Client: The target is a bacterial putative pre-16S rRNA nuclease: MIKTVLGFDFGTKYIGVAVGYTSPLMAQPLTSLIAQKGEPPWKEIDTLIKTWSPDALIVGMPLNMDGSEQPMTQSAGLFSENLKQRFHLPIFAVDERLTTIEARARLFSSGGYKALQKKAIDSVSAQLIVEMWLESTRYE

The starting nanobody, numbered sequentially, is: QLQLVESGGGLVQAGGSMRLSCAASRNIRFRPMGWHRQAPGKQRELVAKIDPFGTDYADSVKGRFTISRDNTKNTVYLQMNSLKVEDTAVYYCAAQGYVTQENYWGQGTQVTVSS

Folding the sequences together gives this model.
């Protein structure tokens, strides 16, 4: 039974992170991690997984608006495979088209232009990824 | 809620080809999906699985079977080539549940390979 998840908004420079719960359905932004020289910060990711003890990991899949893949789609796939190999948790994917636009809108509504910092955008984008996955669980 | 309906099974001669389809009642684009089979007197076994990160196959079917999906039709396929008599089984489509992680199953489609 999956109760807690961590969600990732993967990027080659920054990785947004959020936590989600299945009962009640909710998600919270956590942080944005910095990837050095294109390498995910695996030690920091390990620390987050140990801290939150998630039952599954969620990764946003960056697609073009028409649903076709782009180069970042392959990079997110590789990141997901590394997560599976390192942590042995179920990995689920979510369509992340529009999450950055929605993240910016959400932050602007709560705090104006000052809330539109890159780190906040990344973690709220991860929150949206988790929320989209949680919404899909309503139909089970 | 999530319903899976297999089709495409039937009788085929050894060495032949057949394509199975699995239509889903809900969006499966990012859901882990698979094909399993159960031969008479044997336990159900995984044949192939697909998720957004890749595919995987049982050793007994590698190079002969291909799992794929068509997201516009909400359908998963199993292309079966170079069929052998030992491929005779009921083939089941499976979708992994998100919360329970238990599979949703179709009703199955019979594949019979004659010599």
């Amino acid at each position: 039974m999956i109760k807690t998840v961590l969600g990732f908004d993967f990027g080659t420079k920054y990785i947004g992170v959020a936590v989600g719960y299945t009962s009640p359905l909710m998600a919270q932004p956590l942080t944005s991690l910095i990837a050095q020289k294109g390498e995910p910060p695996w030690k920091e990711i390990d620390t987050l997984i140990k801290t939150w003890s998630p039952d599954a990991l969620i990764v946003g899949m960056p697609l073009n608006m028409d649903g076709s893949e782009q180069p970042m789609t392959q990079s997110a796939g590789l990141f997901s495979e590394n997560l599976k190999q390192r942590f042995h948790l179920p990995i689920f994917a979510v369509d992340e088209r529009l999450t950055t636009i929605e993240a910016r809108a959400r932050l602007f509504s709560s705090g104006g232009y000052k809330a539109l910092q890159k780190k906040a955008i990344d973690s709220v984008s991860a929150q949206l990824i988790v929320e989209m996955w949680l919404e899909s669980t309503r139909y089970e | 809620q999530l319903q899976l309906v297999e089709s495409g099974g039937g009788l085929v001669q050894a060495g032949g080809s057949m394509r199975l389809s699995c239509a889903a009642s809900r969006n499966i684009r990012f859901r882990p999906m698979g094909w399993h089979r159960q031969a008479p007197g044997k336990q159900r076994e995984l044949v192939a699985k697909i998720d957004p990160f890749g595919t995987d196959y049982a050793d007994s079917v590698k190079g002969r079977f291909t799992i794929s999906r068509d997201n516009t039709k909400n359908t998963v396929y199993l292309q079966m080539n170079s069929l052998k008599v030992e491929d005779t089984a009921v083939y089941y489509c499976a979708a992994q549940g998100y919360v329970t992680q238990e599979n949703y199953w179709g009703q199955g489609t019979q594949v019979t390979v004659s010599s």

Consultant: All the structures and outcomes here come from computation, and none is measured in the laboratory.

Client: In the binder's CDR3, Y98 lies against target F92, W133, S136, T137 and E140, and its backbone hydrogen-bonds to E140. Could you help me understand how Y98F affects recognition?

Consultant: Predicted recognition suffers, so the starting design remains the template. Only a hydroxyl is removed, but the mutant cannot be placed reliably on the target, leaving no contacts to explain the drop.

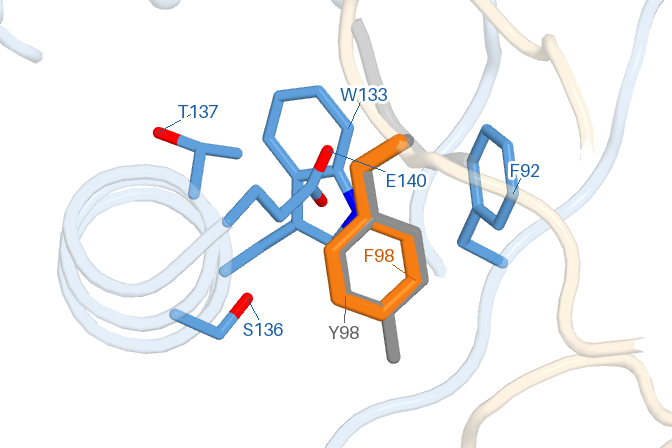
Y98F beside target F92, W133 and E140, with the old side chain gray, the new one orange and target residues blue. Dashes in these pictures mark polar contacts in a single prediction; only those that persist from model to model count as bonds in the text.

Client: F30 in CDR1 rests on target M61, A93, V94 and D95. Is F30N worth pursuing?

Consultant: Yes, it is predicted to bind better and becomes the template. N30 still touches V94 and hydrogen-bonds to the D95 backbone, suggesting that a small amide suits this strand. Neighbouring changes may contribute: binder R29 trades a hydrogen bond to target G67 for a salt bridge with D95, and binder R31 gains a hydrogen bond to the target's S136 backbone.

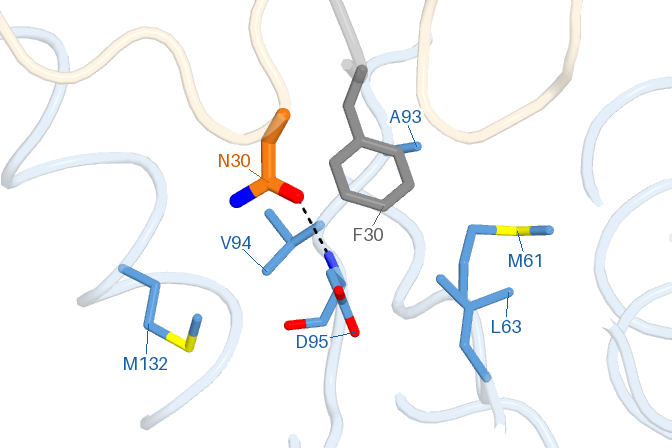
F30N near target M61, A93, V94 and D95.

Client: P52 in CDR2 touches target M61 and A93. Can I order P52N without worrying about losing binding?

Consultant: No, on this template predicted binding drops sharply, so proline stays. No dependable bound structure emerges, and the cause is unclear.

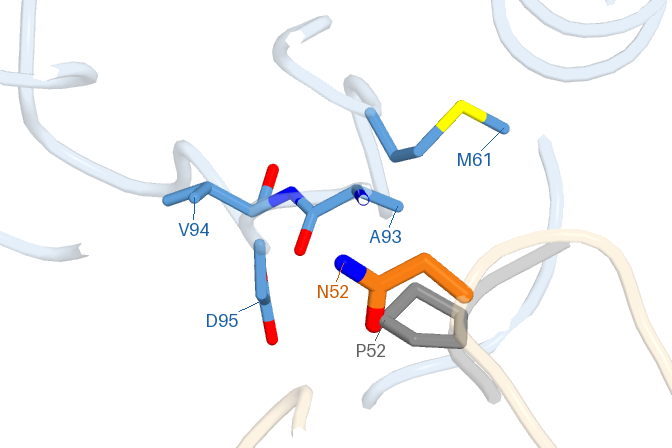
P52N laid onto the earlier design's pose, near target M61, A93, V94 and D95.

Client: G97 in CDR3 only grazes target E140. What does G97N do to the strength of the complex?

Consultant: It strengthens the modelled complex and joins the template. N97 settles against E140, although binder V99 loses its backbone hydrogen bond to that residue. The added side chain probably supplies contact that glycine cannot.

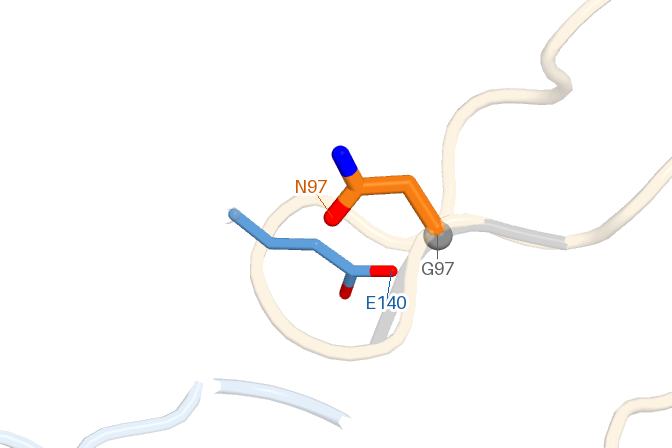
G97N beside target E140.

Client: Y104, also in CDR3, leans on target E140 too. Would you expect Y104N to destabilise the complex?

Consultant: Yes, I would expect a large loss of stability, so the template keeps Y104. N104 makes no lasting contact with the target, even as binder Y98 regains packing against E140. Asparagine is probably too short to span the gap that tyrosine covers.

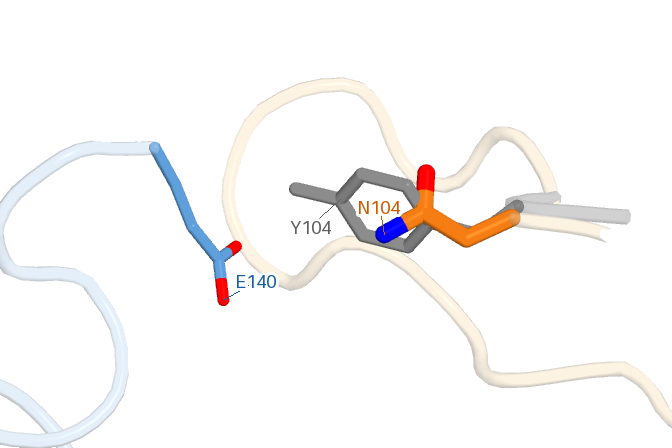
Y104N beside target E140.

Client: Binder N97 now sits against target E140. After N97S, does the nanobody bind more or less avidly?

Consultant: Far less avidly, the predictions say, and N97 stays. Serine hydrogen-bonds to E140, but binder P32 leaves target F92, and binder V99 loses both its contact with target M1 and its backbone pairing with I2. Asparagine may help hold the loop in a position that supports those contacts.

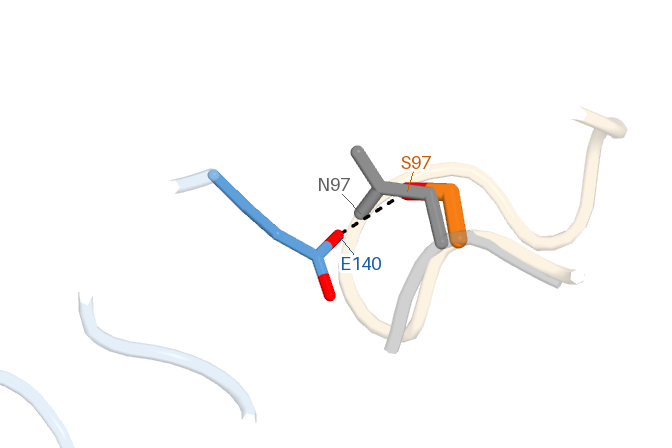
N97S beside target E140.

Client: Binder Y98 still covers target F92, W133, S136 and T137, with its backbone bonded to E140. I wonder what Y98R does to recognition.

Consultant: Predicted recognition suffers badly, and the template is unchanged. The mutant has no trustworthy bound arrangement to inspect. My inference is that a charged side chain is poorly suited to the nonpolar surface of F92 and W133.

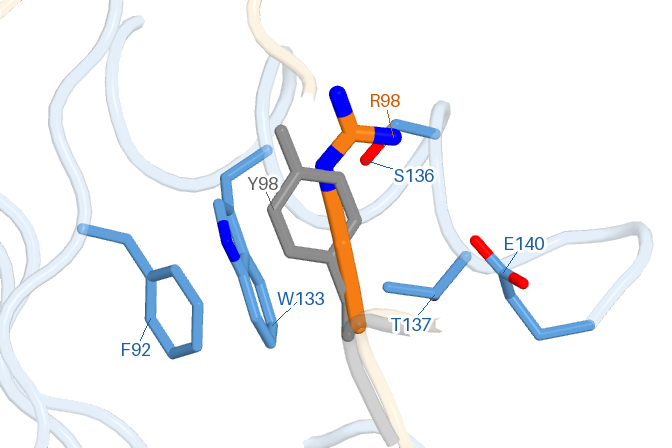
Y98R among target F92, W133, S136, T137 and E140.

Client: Starting from that same tyrosine and its contacts, is Y98L worth pursuing?

Consultant: Yes, computed binding is better, and L98 enters the template. Leucine keeps the same partners, including the backbone bond to E140. Binder V99 regains its own backbone bond to E140, and binder P52 reaches target V94. A compact, branched hydrophobic group may fit this patch more comfortably. Neither the ring nor the hydroxyl is essential, which leaves the phenylalanine result unexplained.

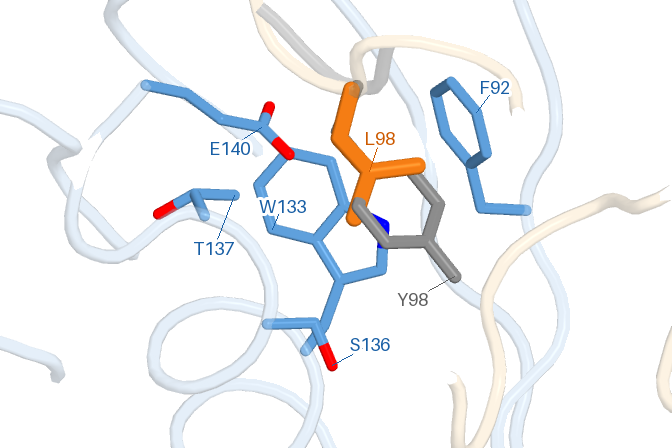
Y98L among target F92, W133, S136, T137 and E140.

Client: Binder P52 now touches target M61, A93 and V94. Can I order P52N on this template without losing binding?

Consultant: Yes, here binding is predicted to improve, and the edit is carried forward. N52 lies against A93 and hydrogen-bonds to its backbone, which proline's side chain cannot do. The same edit fares much worse before G97N and Y98L are present, so its value seems to depend on the rest of the binder. These mutants do not separate which of those edits matters.

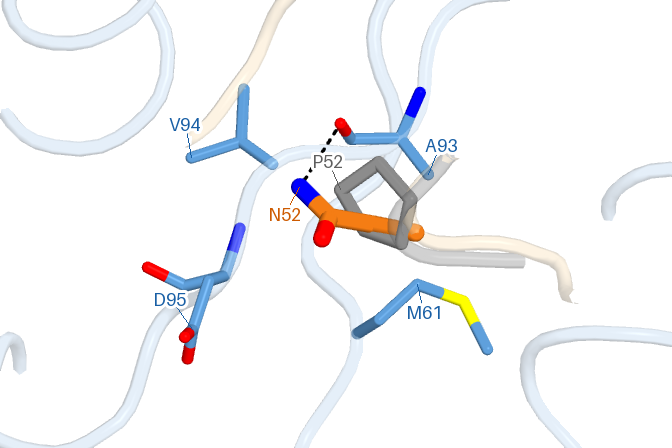
P52N near target M61, A93, V94 and D95.

Client: With binder N52 bonded to the backbone of target A93, what does N52D do to the strength of the complex?

Consultant: It greatly weakens the predicted complex, so N52 stays. D52 touches target A93 and V94, but its hydrogen bond goes to the D95 backbone. Binder R29 loses its salt bridge with D95 while gaining a backbone bond to target S136. Aspartate lacks the amide's hydrogen-bond donor and brings negative charge near D95, and either could be costly.

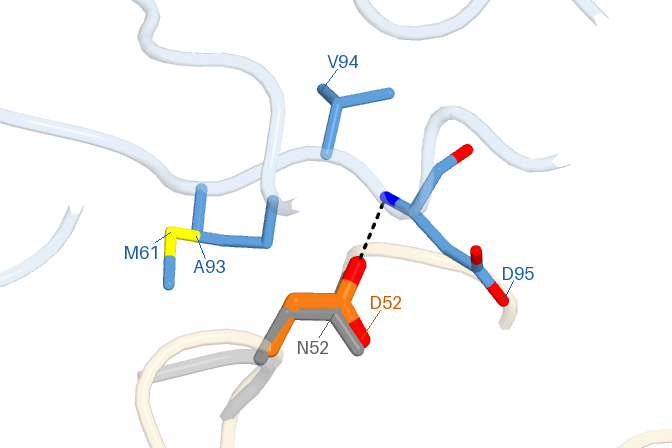
N52D near target A93, V94 and D95.

Client: Binder L98 nestles against target F92, W133, S136 and T137 and bonds to E140 through its backbone. Would you expect L98P to destabilise the complex?

Consultant: Yes, the modelled complex is much less stable, and the template keeps leucine. Proline retains W133, S136 and T137 but loses F92 and the bond to E140, while binder Q101 parts from target P90. Its shorter reach, constrained backbone and missing backbone NH are plausible causes.

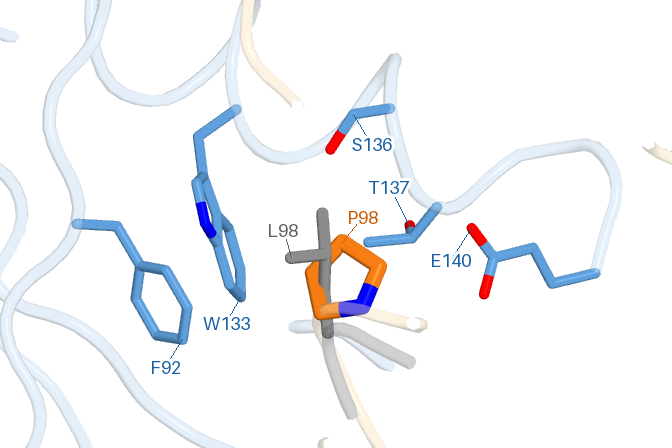
L98P among target F92, W133, S136, T137 and E140.

Client: R31 in CDR1 forms a salt bridge with target E140 and hydrogen-bonds to the S136 backbone. After R31N, is binding more or less avid?

Consultant: Much less avid, by prediction, so R31 stays. N31 hydrogen-bonds to E140, but the salt bridge and its bond to S136 are gone. New contacts from binder N30 to target S136 and from binder L98 to E140 apparently cannot make up for the lost charge and reach.

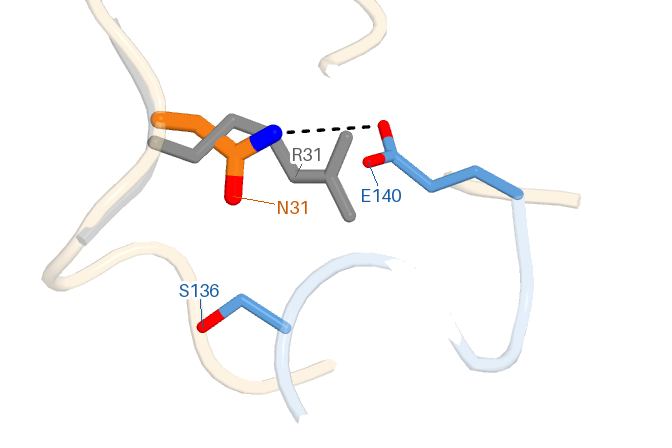
R31N beside target S136 and E140.

Client: Could you help me understand how recognition responds to R31K, which replaces that same link to target S136 and E140?

Consultant: Predicted recognition suffers, though less severely, and the template keeps arginine. Lysine preserves the E140 salt bridge but misses the S136 backbone. Binder L98 gains contact with E140, while binder R29 loses its bridge to target D95 and moves away from the like charge of target R97. Charge alone seems insufficient, as arginine's broad tip can serve both partners at once.

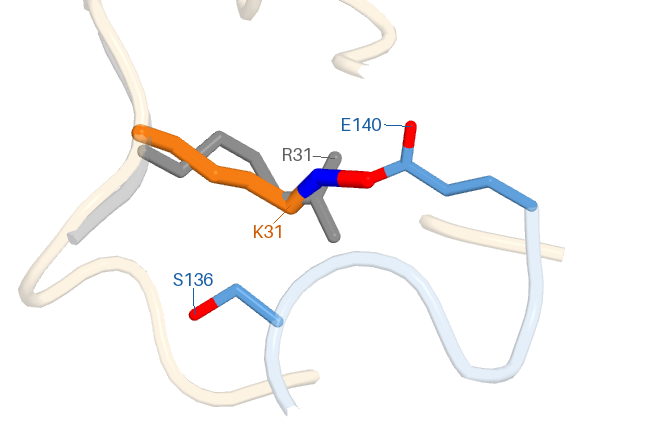
R31K beside target S136 and E140.

Client: V99 in CDR3 touches target M1 and T137 and pairs backbone to backbone with I2. Is V99I worth pursuing?

Consultant: Not for binding, which is predicted to be about the same, so V99 stays. Isoleucine keeps those contacts and also reaches target T22. The backbone pairing, available to either residue, may matter more than the extra bulk.

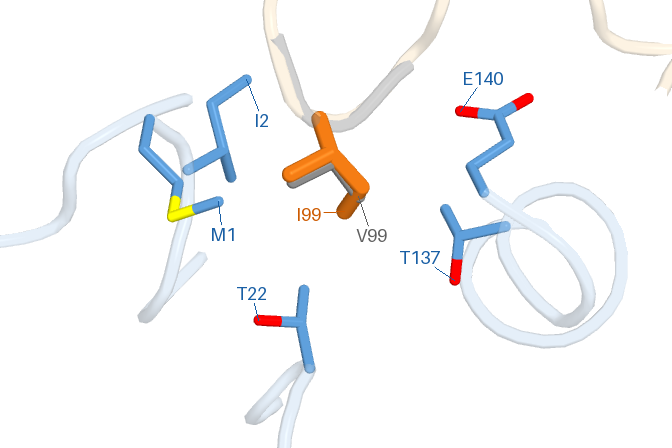
V99I near target M1, I2, T22 and T137.

Client: Binder R31 still links target E140 and the S136 backbone. Can I order R31T without worrying about binding?

Consultant: No, expected binding drops steeply, and the template is unchanged. T31 has no stable contact with the target, probably because it is short and uncharged.

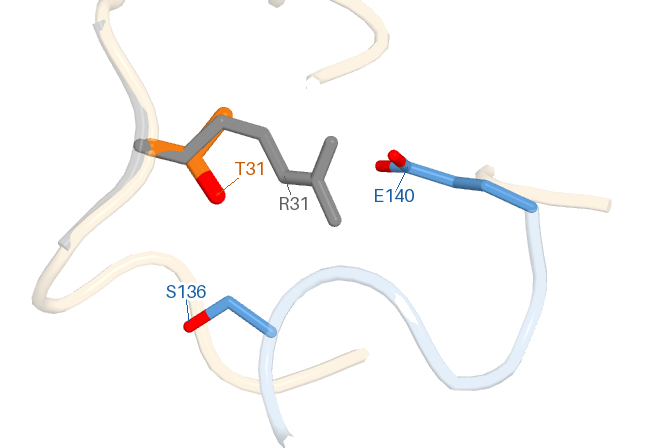
R31T beside target S136 and E140.

Client: Which design ranks highest overall?

Consultant: The one carrying F30N, P52N, G97N and Y98L. It has a confidently modelled interface and is predicted to bind far better than the start: QLQLVESGGGLVQAGGSMRLSCAASRNIRNRPMGWHRQAPGKQRELVAKIDNFGTDYADSVKGRFTISRDNTKNTVYLQMNSLKVEDTAVYYCAAQNLVTQENYWGQGTQVTVSS

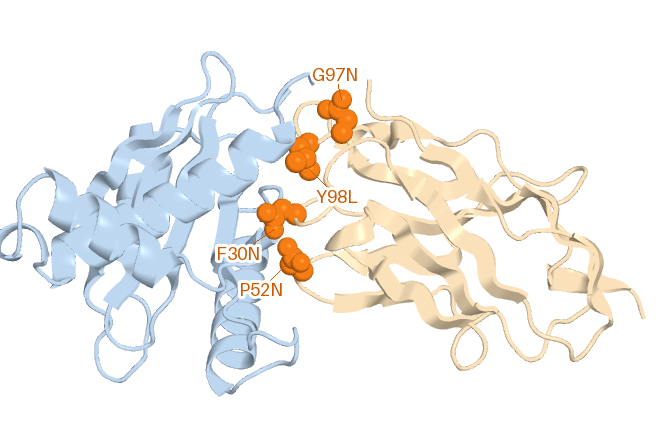
The whole final complex, with the target pale blue, the binder pale orange and side chains that differ from the start as orange spheres.

Client: What does this target want from a binder?

Consultant: Along the target strand from A93 to D95, the predictions favor neutral amides that hydrogen-bond to the backbone. Binder N30 and N52 supply them, though N52 helps only on the template that already has N97 and L98. Around target F92 and W133, they favor leucine at binder position 98. At target E140, they favor arginine at 31, asparagine at 97 and the long reach of tyrosine at 104.

Valine and isoleucine serve about equally at binder position 99, where the backbone pairs with target I2. Binder R29, P32, F53 and Q101 also line the interface, but no mutant tests them directly.

The predictions argue against shortening binder residues 31, 97 or 104, placing aspartate at 52, or putting phenylalanine, arginine or proline at 98. A new hydrogen bond does not guarantee a gain when other contacts are lost, and each edit needs judging on the template that will carry it.